# Nanobody replacements against a Caudoviricetes tail assembly chaperone

The site on this tail assembly chaperone from Caudoviricetes posed a problem of mixed chemistry. Its largely helical surface set acidic and basic side chains close to a few nonpolar ones, so a binder had to bury hydrophobic surface while finding partners, or leaving room for water, around the charges. The binder was a 117-residue nanobody (VHH).

Target sequence: MSRNIENDHPFTQDEIDYLLSRSGGEAIVKANRRDFPEKTEASKDEGHKESHSAELDPDIVEFVKGLEKGAVDAELEKLEIETQATELKEKKLELAKALQAKRDAE

Starting nanobody: QVQLQESGGGLVQPGGSLRLSCAASGSISYFSQMGWYRQAPGKQRELVAAISSSSFTLYADSVKGRFTISRDNAKNTVYLQMNSLKPEDTAVYYCTAYDSTYDEYYWGQGTQVTVSS

The two are predicted to dock like this:
């Protein structure tokens, strides 16, 4: 029997386990974690003056955020991406743009 | 507390195959990325393969066409199928997971893969 699980409370472990066992449940768990974050420090948003001409796929951006610095550097070098960035956050943004451009050109 | 447990490593002859598995346990997290890194003696740790929750993948050039990453989101498990193994693939392989909601990174303890005749 299917369970009716409403996104009006932080999910328990049992609810998460159930949802992850079903098709589409991962997205529901992700939404719940956004709506009911457990005591997390809010990420600081800072205004940025960079020009942005293309919309980035959030899945690629989040994927690249998970890469270790050495992997980011190696991928930028492999793709022959010239970058002036020295900070890891900026390097990850450049890599996300490059990976999306490569995917889009295929 | 999330814990990553690798399995499937071992000793294999060149040209052989191995399948690594890594399961996450403990408090359940949603992982925007899972992956595998490796470190051979005297070398820096390097990315082998990574996969997003939506099946976007990235491979090191040295393993493309021989290794395949996949994941089972229901089990919070990532796999690495390693075919056509070479002595150069000898390393400790580390499972990783990244939770973008909490900006948290997790690493397994590593599993040894040895490719030797």
């Amino acid at each position: 029997m299917s369970r009716n699980i409403e996104n009006d409370h932080p999910f328990t472990q049992d609810e998460i386990d159930y949802l992850l066992s079903r098709s589409g449940g991962e997205a529901i768990v992700k939404a719940n974690r956004r709506d009911f974050p457990e005591k997390t420090e809010a990420s600081k948003d800072e205004g940025h003056k960079e020009s942005h001409s293309a919309e980035l796929d959030p899945d690629i951006v989040e994927f690249v955020k998970g890469l270790e610095k050495g992997a980011v550097d190696a991928e930028l070098e492999k793709l022959e991406i010239e970058t002036q960035a020295t900070e890891l956050k900026e390097k990850k943004l450049e890599l996300a743009k490059a990976l999306q451009a490569k995917r889009d050109a295929e | 507390q999330v814990q990553l447990q690798e399995s499937g490593g071992g000793l294999v002859q060149p040209g052989g195959s191995l399948r690594l598995s890594c399961a996450a346990s403990g408090s359940i997290s949603y992982f925007s990325q899972m992956g595998w890194y490796r470190q051979a003696p005297g070398k820096q740790r390097e990315l082998v393969a990574a996969i997003s929750s939506s099946s976007f993948t990235l491979y090191a050039d040295s393993v493309k066409g021989r290794f395949t990453i996949s994941r089972d989101n229901a089990k919070n498990t990532v796999y690495l199928q390693m075919n056509s193994l070479k002595p150069e693939d000898t390393a400790v392989y580390y499972c990783t997971a990244y939770d973008s909601t909490y900006d948290e990174y997790y690493w397994g303890q590593g599993t040894q893969v040895t490719v030797s005749s």

Residues are numbered sequentially along each chain, not by an antibody scheme. All structures and effects on binding described here were computed, and none was measured in a laboratory.

In the starting model, binder residues Q33, A50, S52, F56 and L58 surrounded target F63. The nanobody's framework met target E68, A71 and K78, while CDR3 lay against target E62, K65 and G66. Each design was made from, and compared with, the best one so far, called the parent.

## S55R

S55R was predicted to strengthen binding, and this design became the parent. Neither the serine nor the arginine at this CDR2 position touched the target consistently, so contacts did not explain the gain. A longer-range attraction to the target's acidic residues was one possibility.

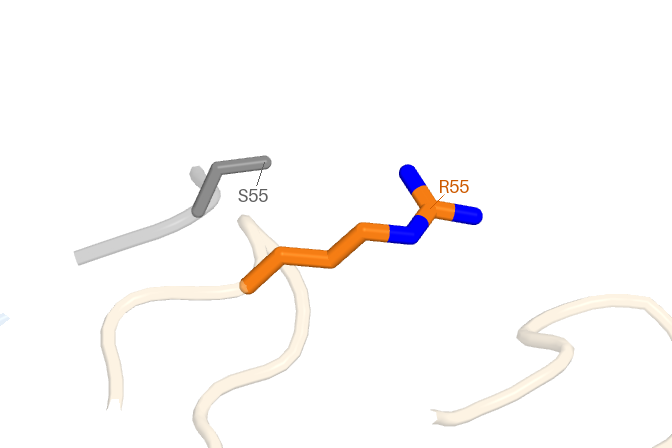
The S55R site, with no target residue near enough to draw; close-ups show old side chains in gray, new ones in orange and target residues in blue. Only one of the repeated predictions is pictured each time, with dashes for its possible hydrogen bonds; only those that persist from model to model count as bonds in the text.

## I51F+Y102F

Predicted affinity decreased sharply with I51F+Y102F. In the parent, I51 in CDR2 had only grazed target F63, and Y102 in CDR3 had rested against target K39. The variant could not be placed on the target with confidence. A bulkier residue at 51 may have disturbed CDR2, or the missing hydroxyl at 102 may have mattered, but the effects could not be separated.

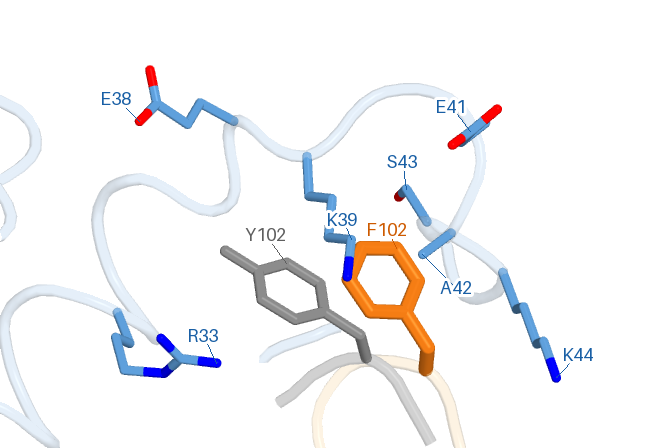
Y102F, overlaid on the parent's pose, near target R33, E38, K39 and E41.

## S54Y

S54Y was computed to be unfavorable. The CDR2 serine had formed a hydrogen bond to target D59, whereas the tyrosine merely lay against that residue. The binder also shifted, and its Y30 lost contact with target K30. A ring was probably a poor exchange for a hydrogen bond beside a carboxylate.

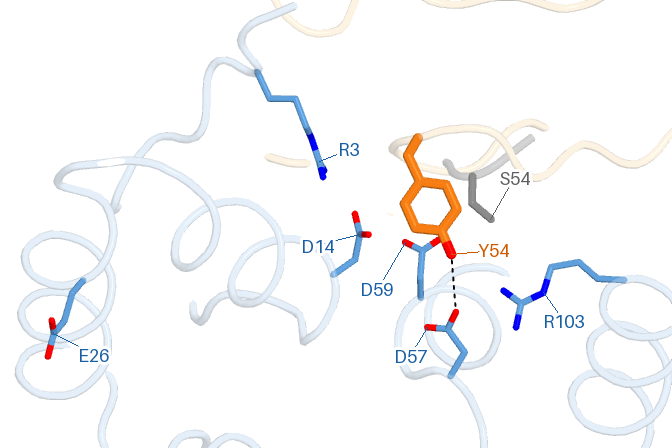
S54Y with nearby target residues, including E26, D57, D59 and R103.

## Y30D+S100N

The pair Y30D+S100N was predicted to weaken binding. In CDR1, Y30 had lain against target E26, K30 and R33, but the short aspartate found no lasting partner, despite the basic residues nearby. In CDR3, N100 still touched target E62 without making the serine's hydrogen bond. The pose moved, and either loss could have contributed.

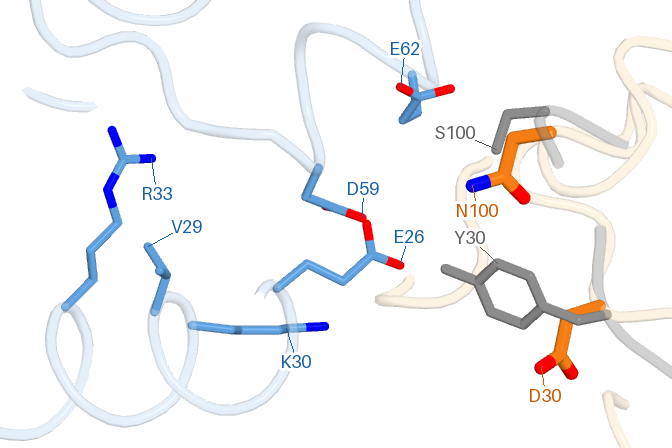
Y30D+S100N with target E26, K30, R33, D59 and E62.

## Q33R+Y105E

Q33R+Y105E caused a large decrease in predicted affinity and left no reliable pose. Q33 in CDR1 had covered target F63 and G66 and hydrogen-bonded to the F63 backbone. Y105 in CDR3 had also covered target G66, with a hydrogen bond to the K65 backbone. Both replacements brought charge to a patch of ring and backbone, where shedding water would plausibly be costly, though neither was tested alone.

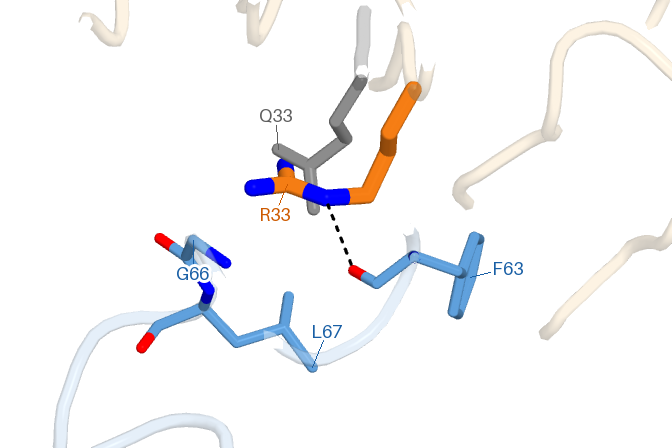
Q33R beside target F63, G66 and L67.

## T101N

With T101N, predicted affinity decreased. The CDR3 threonine had both touched and hydrogen-bonded to target R33. Asparagine reached target R33 and R34 but made no such bond, and binder Y30 came away from target K30 as the pose shifted. In this parent, the wider contact apparently did not repay those losses.

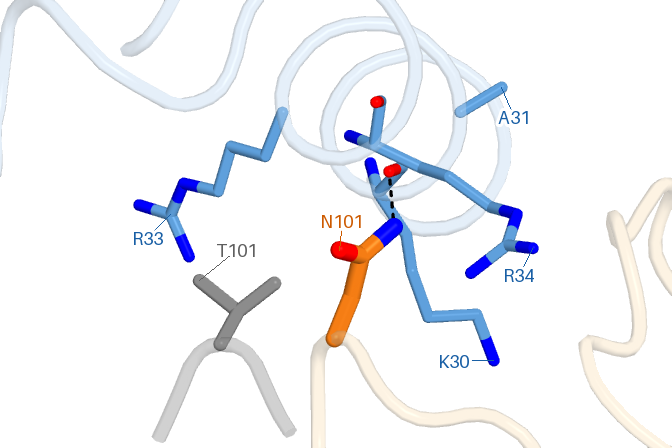
T101N with target K30, A31, R33 and R34.

## E104I

E104I was computed to be strongly unfavorable. It removed a salt bridge from CDR3 to target K39, and the isoleucine made no stable contact in its place. In the altered pose, binder Y37 gained contact with target A71 while binder S100 lost target E62. Giving up a charge pair for a nonpolar group with nothing to cover likely accounted for part of the cost.

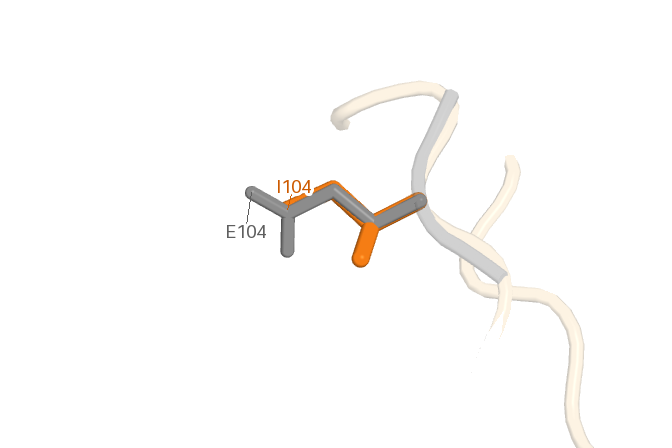
E104I, with the parent overlaid on the new pose and no target residue within drawing range.

## S52R

S52R was predicted to weaken binding greatly. The small CDR2 serine had sat directly against target F63, and with arginine there the model found no convincing arrangement of the complex. Although target acids lay close by, the likeliest reading was that a long, charged side chain did not fit beside the ring.

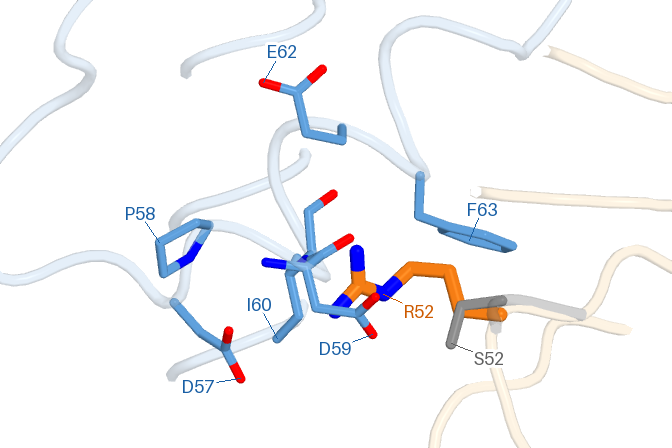
S52R, superimposed on the parent's pose, with target D57, D59, E62 and F63.

## L58G+Y98I

Predicted affinity fell steeply for L58G+Y98I, and the binder's placement became uncertain. L58 in CDR2 had contacted target F63 and E75, while Y98 in CDR3 had lain over target K65 and G66. Glycine removed one side chain entirely and isoleucine replaced a flat ring with a smaller, branched group. Together they probably stripped packing from the center of the interface.

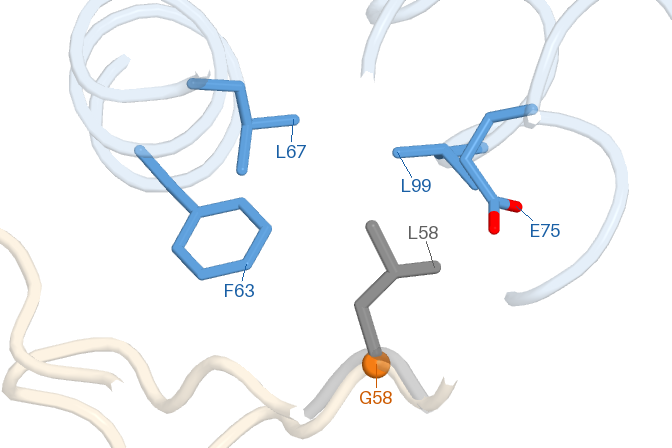
L58G, overlaid on the parent's pose, with target F63, L67, E75 and L99.

## D103G

D103G was computed to be highly unfavorable. Neither residue at this CDR3 position had a persistent target contact, although the binder moved and its Y30 left target K30. The contacts did not account for so large an effect. Glycine may have loosened a loop conformation that the aspartate supported.

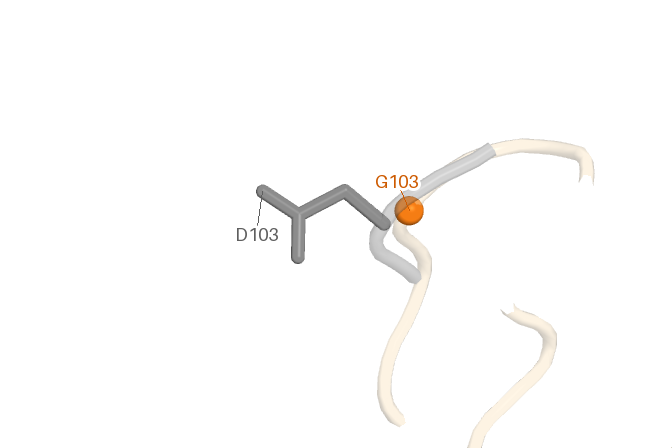
D103G, with the parent superimposed on the new pose and no target residue close enough to show.

## S53R+S54R

Predicted affinity increased with S53R+S54R, which was carried forward alongside S55R. In CDR2, S53 had hydrogen-bonded to target E26, and S54 to target D59. R53 only brushed target Q13 and D59, but R54 formed a salt bridge with target D57, lay against D59 and hydrogen-bonded to it through its own backbone.

As the pose shifted, binder F56 gained target I60 and binder Y30 lost target K30, so that loss was not in itself decisive. A more basic CDR2 appeared to suit this acidic stretch, though neither arginine could be credited alone.

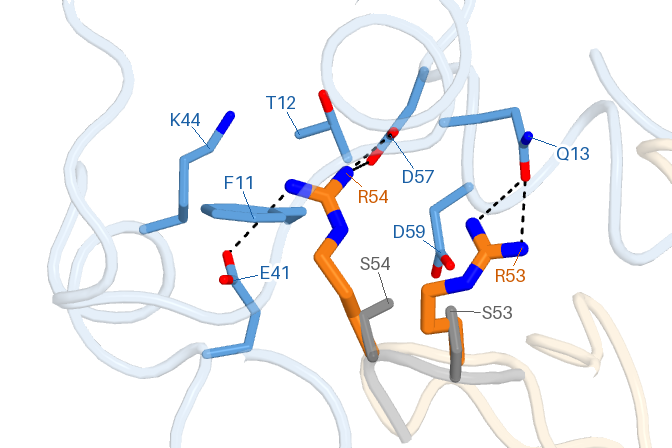
S53R+S54R, with the parent overlaid on the new pose, near target Q13, D57 and D59.

## S27G

S27G left predicted affinity essentially unchanged, and the parent was kept. The pose shifted, but neither serine nor glycine at this CDR1 position engaged the target steadily, consistent with a peripheral role.

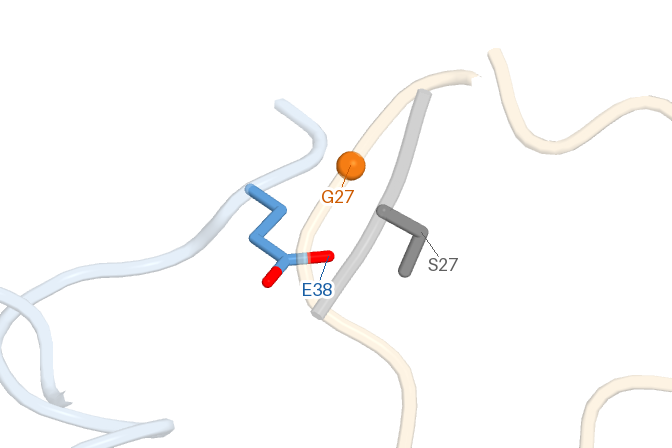
S27G, with the parent superimposed on the new pose, and target E38.

## Q33M

Q33M was computed to be favorable and joined the three CDR2 arginines in the new parent. Methionine kept the glutamine's packing against target F63 and G66 while giving up the hydrogen bond to the F63 backbone. A flexible, nonpolar side chain seemed to suit this patch better than an amide, in keeping with the poor result for the pair containing Q33R.

The binder also resettled. Its Y37 gained contact with target A71 and the backbone of its R53 hydrogen-bonded to target D59, although its K64 came near the like-charged target K78.

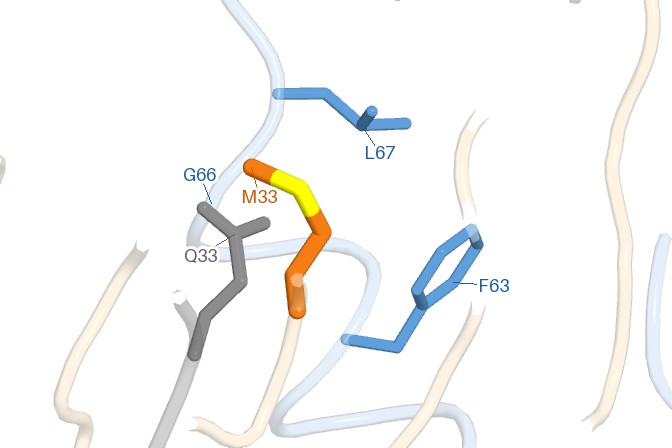
Q33M beside target F63, G66 and L67.

## S52T+R53A

S52T+R53A was predicted to weaken binding substantially. By this stage, S52 both touched target F63 and hydrogen-bonded to target D59. Threonine contacted target E62 and F63 without that bond, and A53 lost the backbone hydrogen bond that R53 had made to D59.

The shifted pose brought binder L47 to target F63, and binder F56 and R54 to target D59, the arginine through a salt bridge. However, binder Y37 let go of target E68, and binder S32 lost its hydrogen bond to the target E62 backbone. The pair seemed to disturb the fit well beyond CDR2.

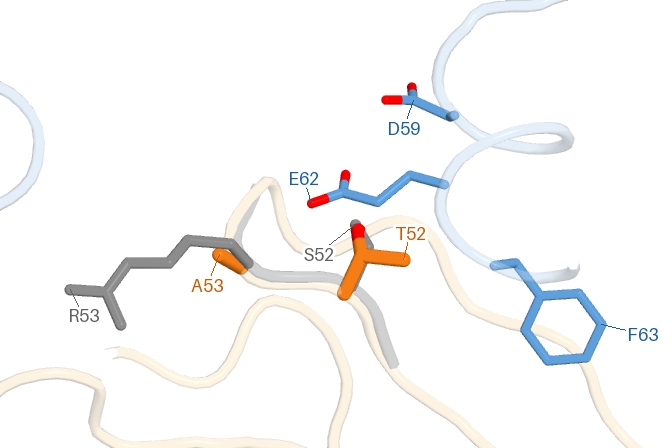
S52T+R53A, with the parent overlaid on the new pose, and target D59, E62 and F63.

## S32Y

Predicted affinity decreased with S32Y. The CDR1 serine had sat against target E62 and hydrogen-bonded to its backbone. Tyrosine lost that bond but formed others to target R34 and D35, and it touched both of those as well as D59 and E62. In the new pose, binder Y30 also reached target N7, and binder I28 met target I28. The broader contact did not explain the decrease; perhaps the ring displaced a closer fit at E62.

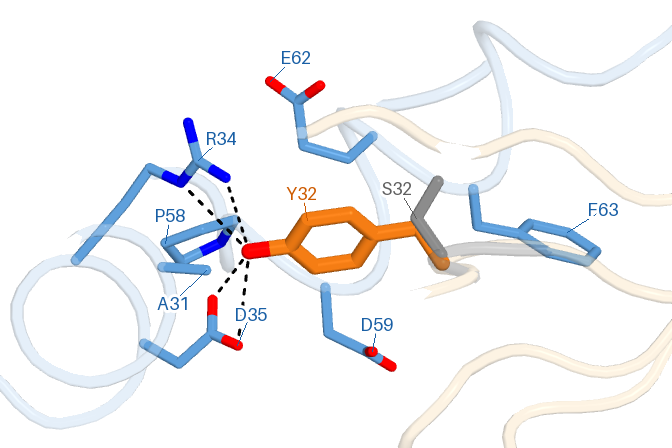
S32Y, with the parent superimposed on the new pose, near target R34, D35, D59 and E62.

## R53S+R54S

Restoring the serines with R53S+R54S was computed to be unfavorable. Both hydrogen-bonded to target D59, as the arginine backbones had, but the packing of R54 against D59 was lost. Since hydrogen bonding persisted, the arginines' advantage more likely came from their charge or added contact surface, and it held with M33 present.

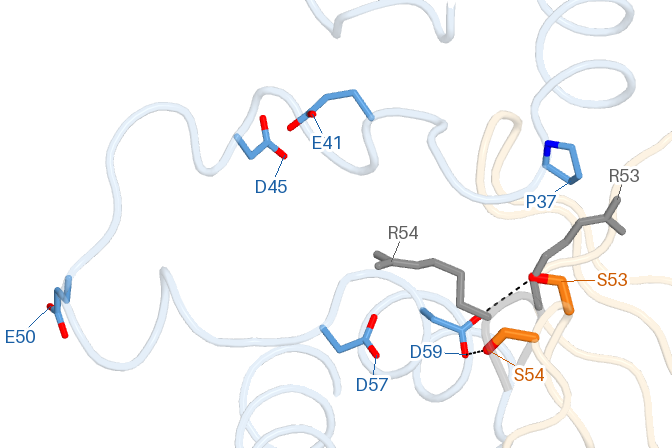
R53S+R54S with target residues including E50, D57 and D59.

## L58F+S100Y

L58F+S100Y produced a large drop in predicted affinity, with no dependable model of the complex. L58 had fitted against target F63 and E75, and S100 against target E62. Aromatic rings may have crowded one or both positions. Neither this enlargement of residue 58 nor its earlier truncation was tested alone, so the case for leucine remained indirect.

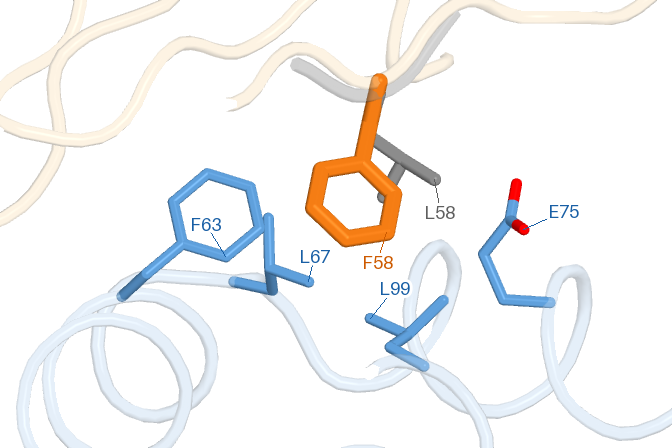
L58F, overlaid on the parent's pose, with target F63, L67, E75 and L99.

## Y30V+T101P

Y30V+T101P was computed to be roughly neutral and was not retained. In this parent, Y30 lay against target R33 and R34 and hydrogen-bonded to the R34 backbone, while T101 hardly reached R33. Valine instead touched target N7 and bonded through its backbone to target D35, and proline rested on target R34.

With the pose shifted, binder I28 met target A27 and A31, and binder S29 hydrogen-bonded to target R34. Binder S32 lost its bond to target E62, and binder K64 moved away from target K78. Gains and losses apparently balanced, suggesting that this edge could adopt more than one arrangement.

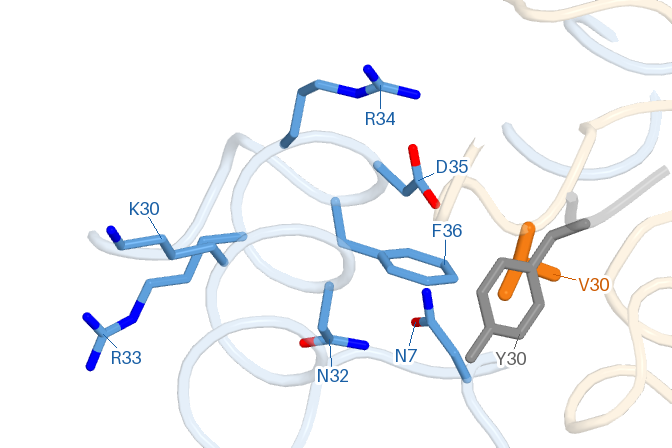
Y30V with target residues including N7, R33, R34 and D35.

## What the target wanted from a binder

The best design was Q33M+S53R+S54R+S55R. Its predicted affinity was far higher than that of the starting nanobody, and its interface was modelled with confidence.

Final nanobody: QVQLQESGGGLVQPGGSLRLSCAASGSISYFSMMGWYRQAPGKQRELVAAISRRRFTLYADSVKGRFTISRDNAKNTVYLQMNSLKPEDTAVYYCTAYDSTYDEYYWGQGTQVTVSS

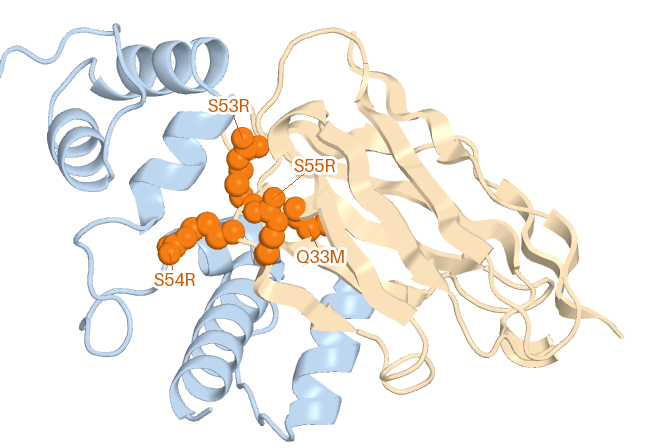
The final complex, with the target in pale blue, the binder in pale orange and side chains that differ from the start as orange spheres.

The predictions favored a close, uncharged fit around target F63 and G66. On the binder, this meant a flexible nonpolar residue at 33, small residues at 50 and 52, and hydrophobic F56 and L58, with F56 extending to target I60, L99 and R103. The rings of binder Y98 and Y105 covered the target surface around K65 and G66. Beside this core, the models preferred arginines at binder positions 53 to 55, hydrogen bonds from CDR2 to target D59, and small polar residues at binder 32 and 100 against target E62.

The framework carried the rest, although it was never varied. Binder Y37, R45 and W107 held target E68, binder Y37 and L47 covered target A71, and binder Y59 and D61 engaged target K78. Binder K64 remained near the like charges of target K78 and K102.

The predictions argued against arginine at binder position 52, tyrosine at 32 or 54, and the replacements D103G and E104I in CDR3. Paired replacements that charged, hollowed out or enlarged the core also fared badly. Overall, the models favored nonpolar packing on target F63 with positive charge alongside it, facing the acidic stretch around target D59.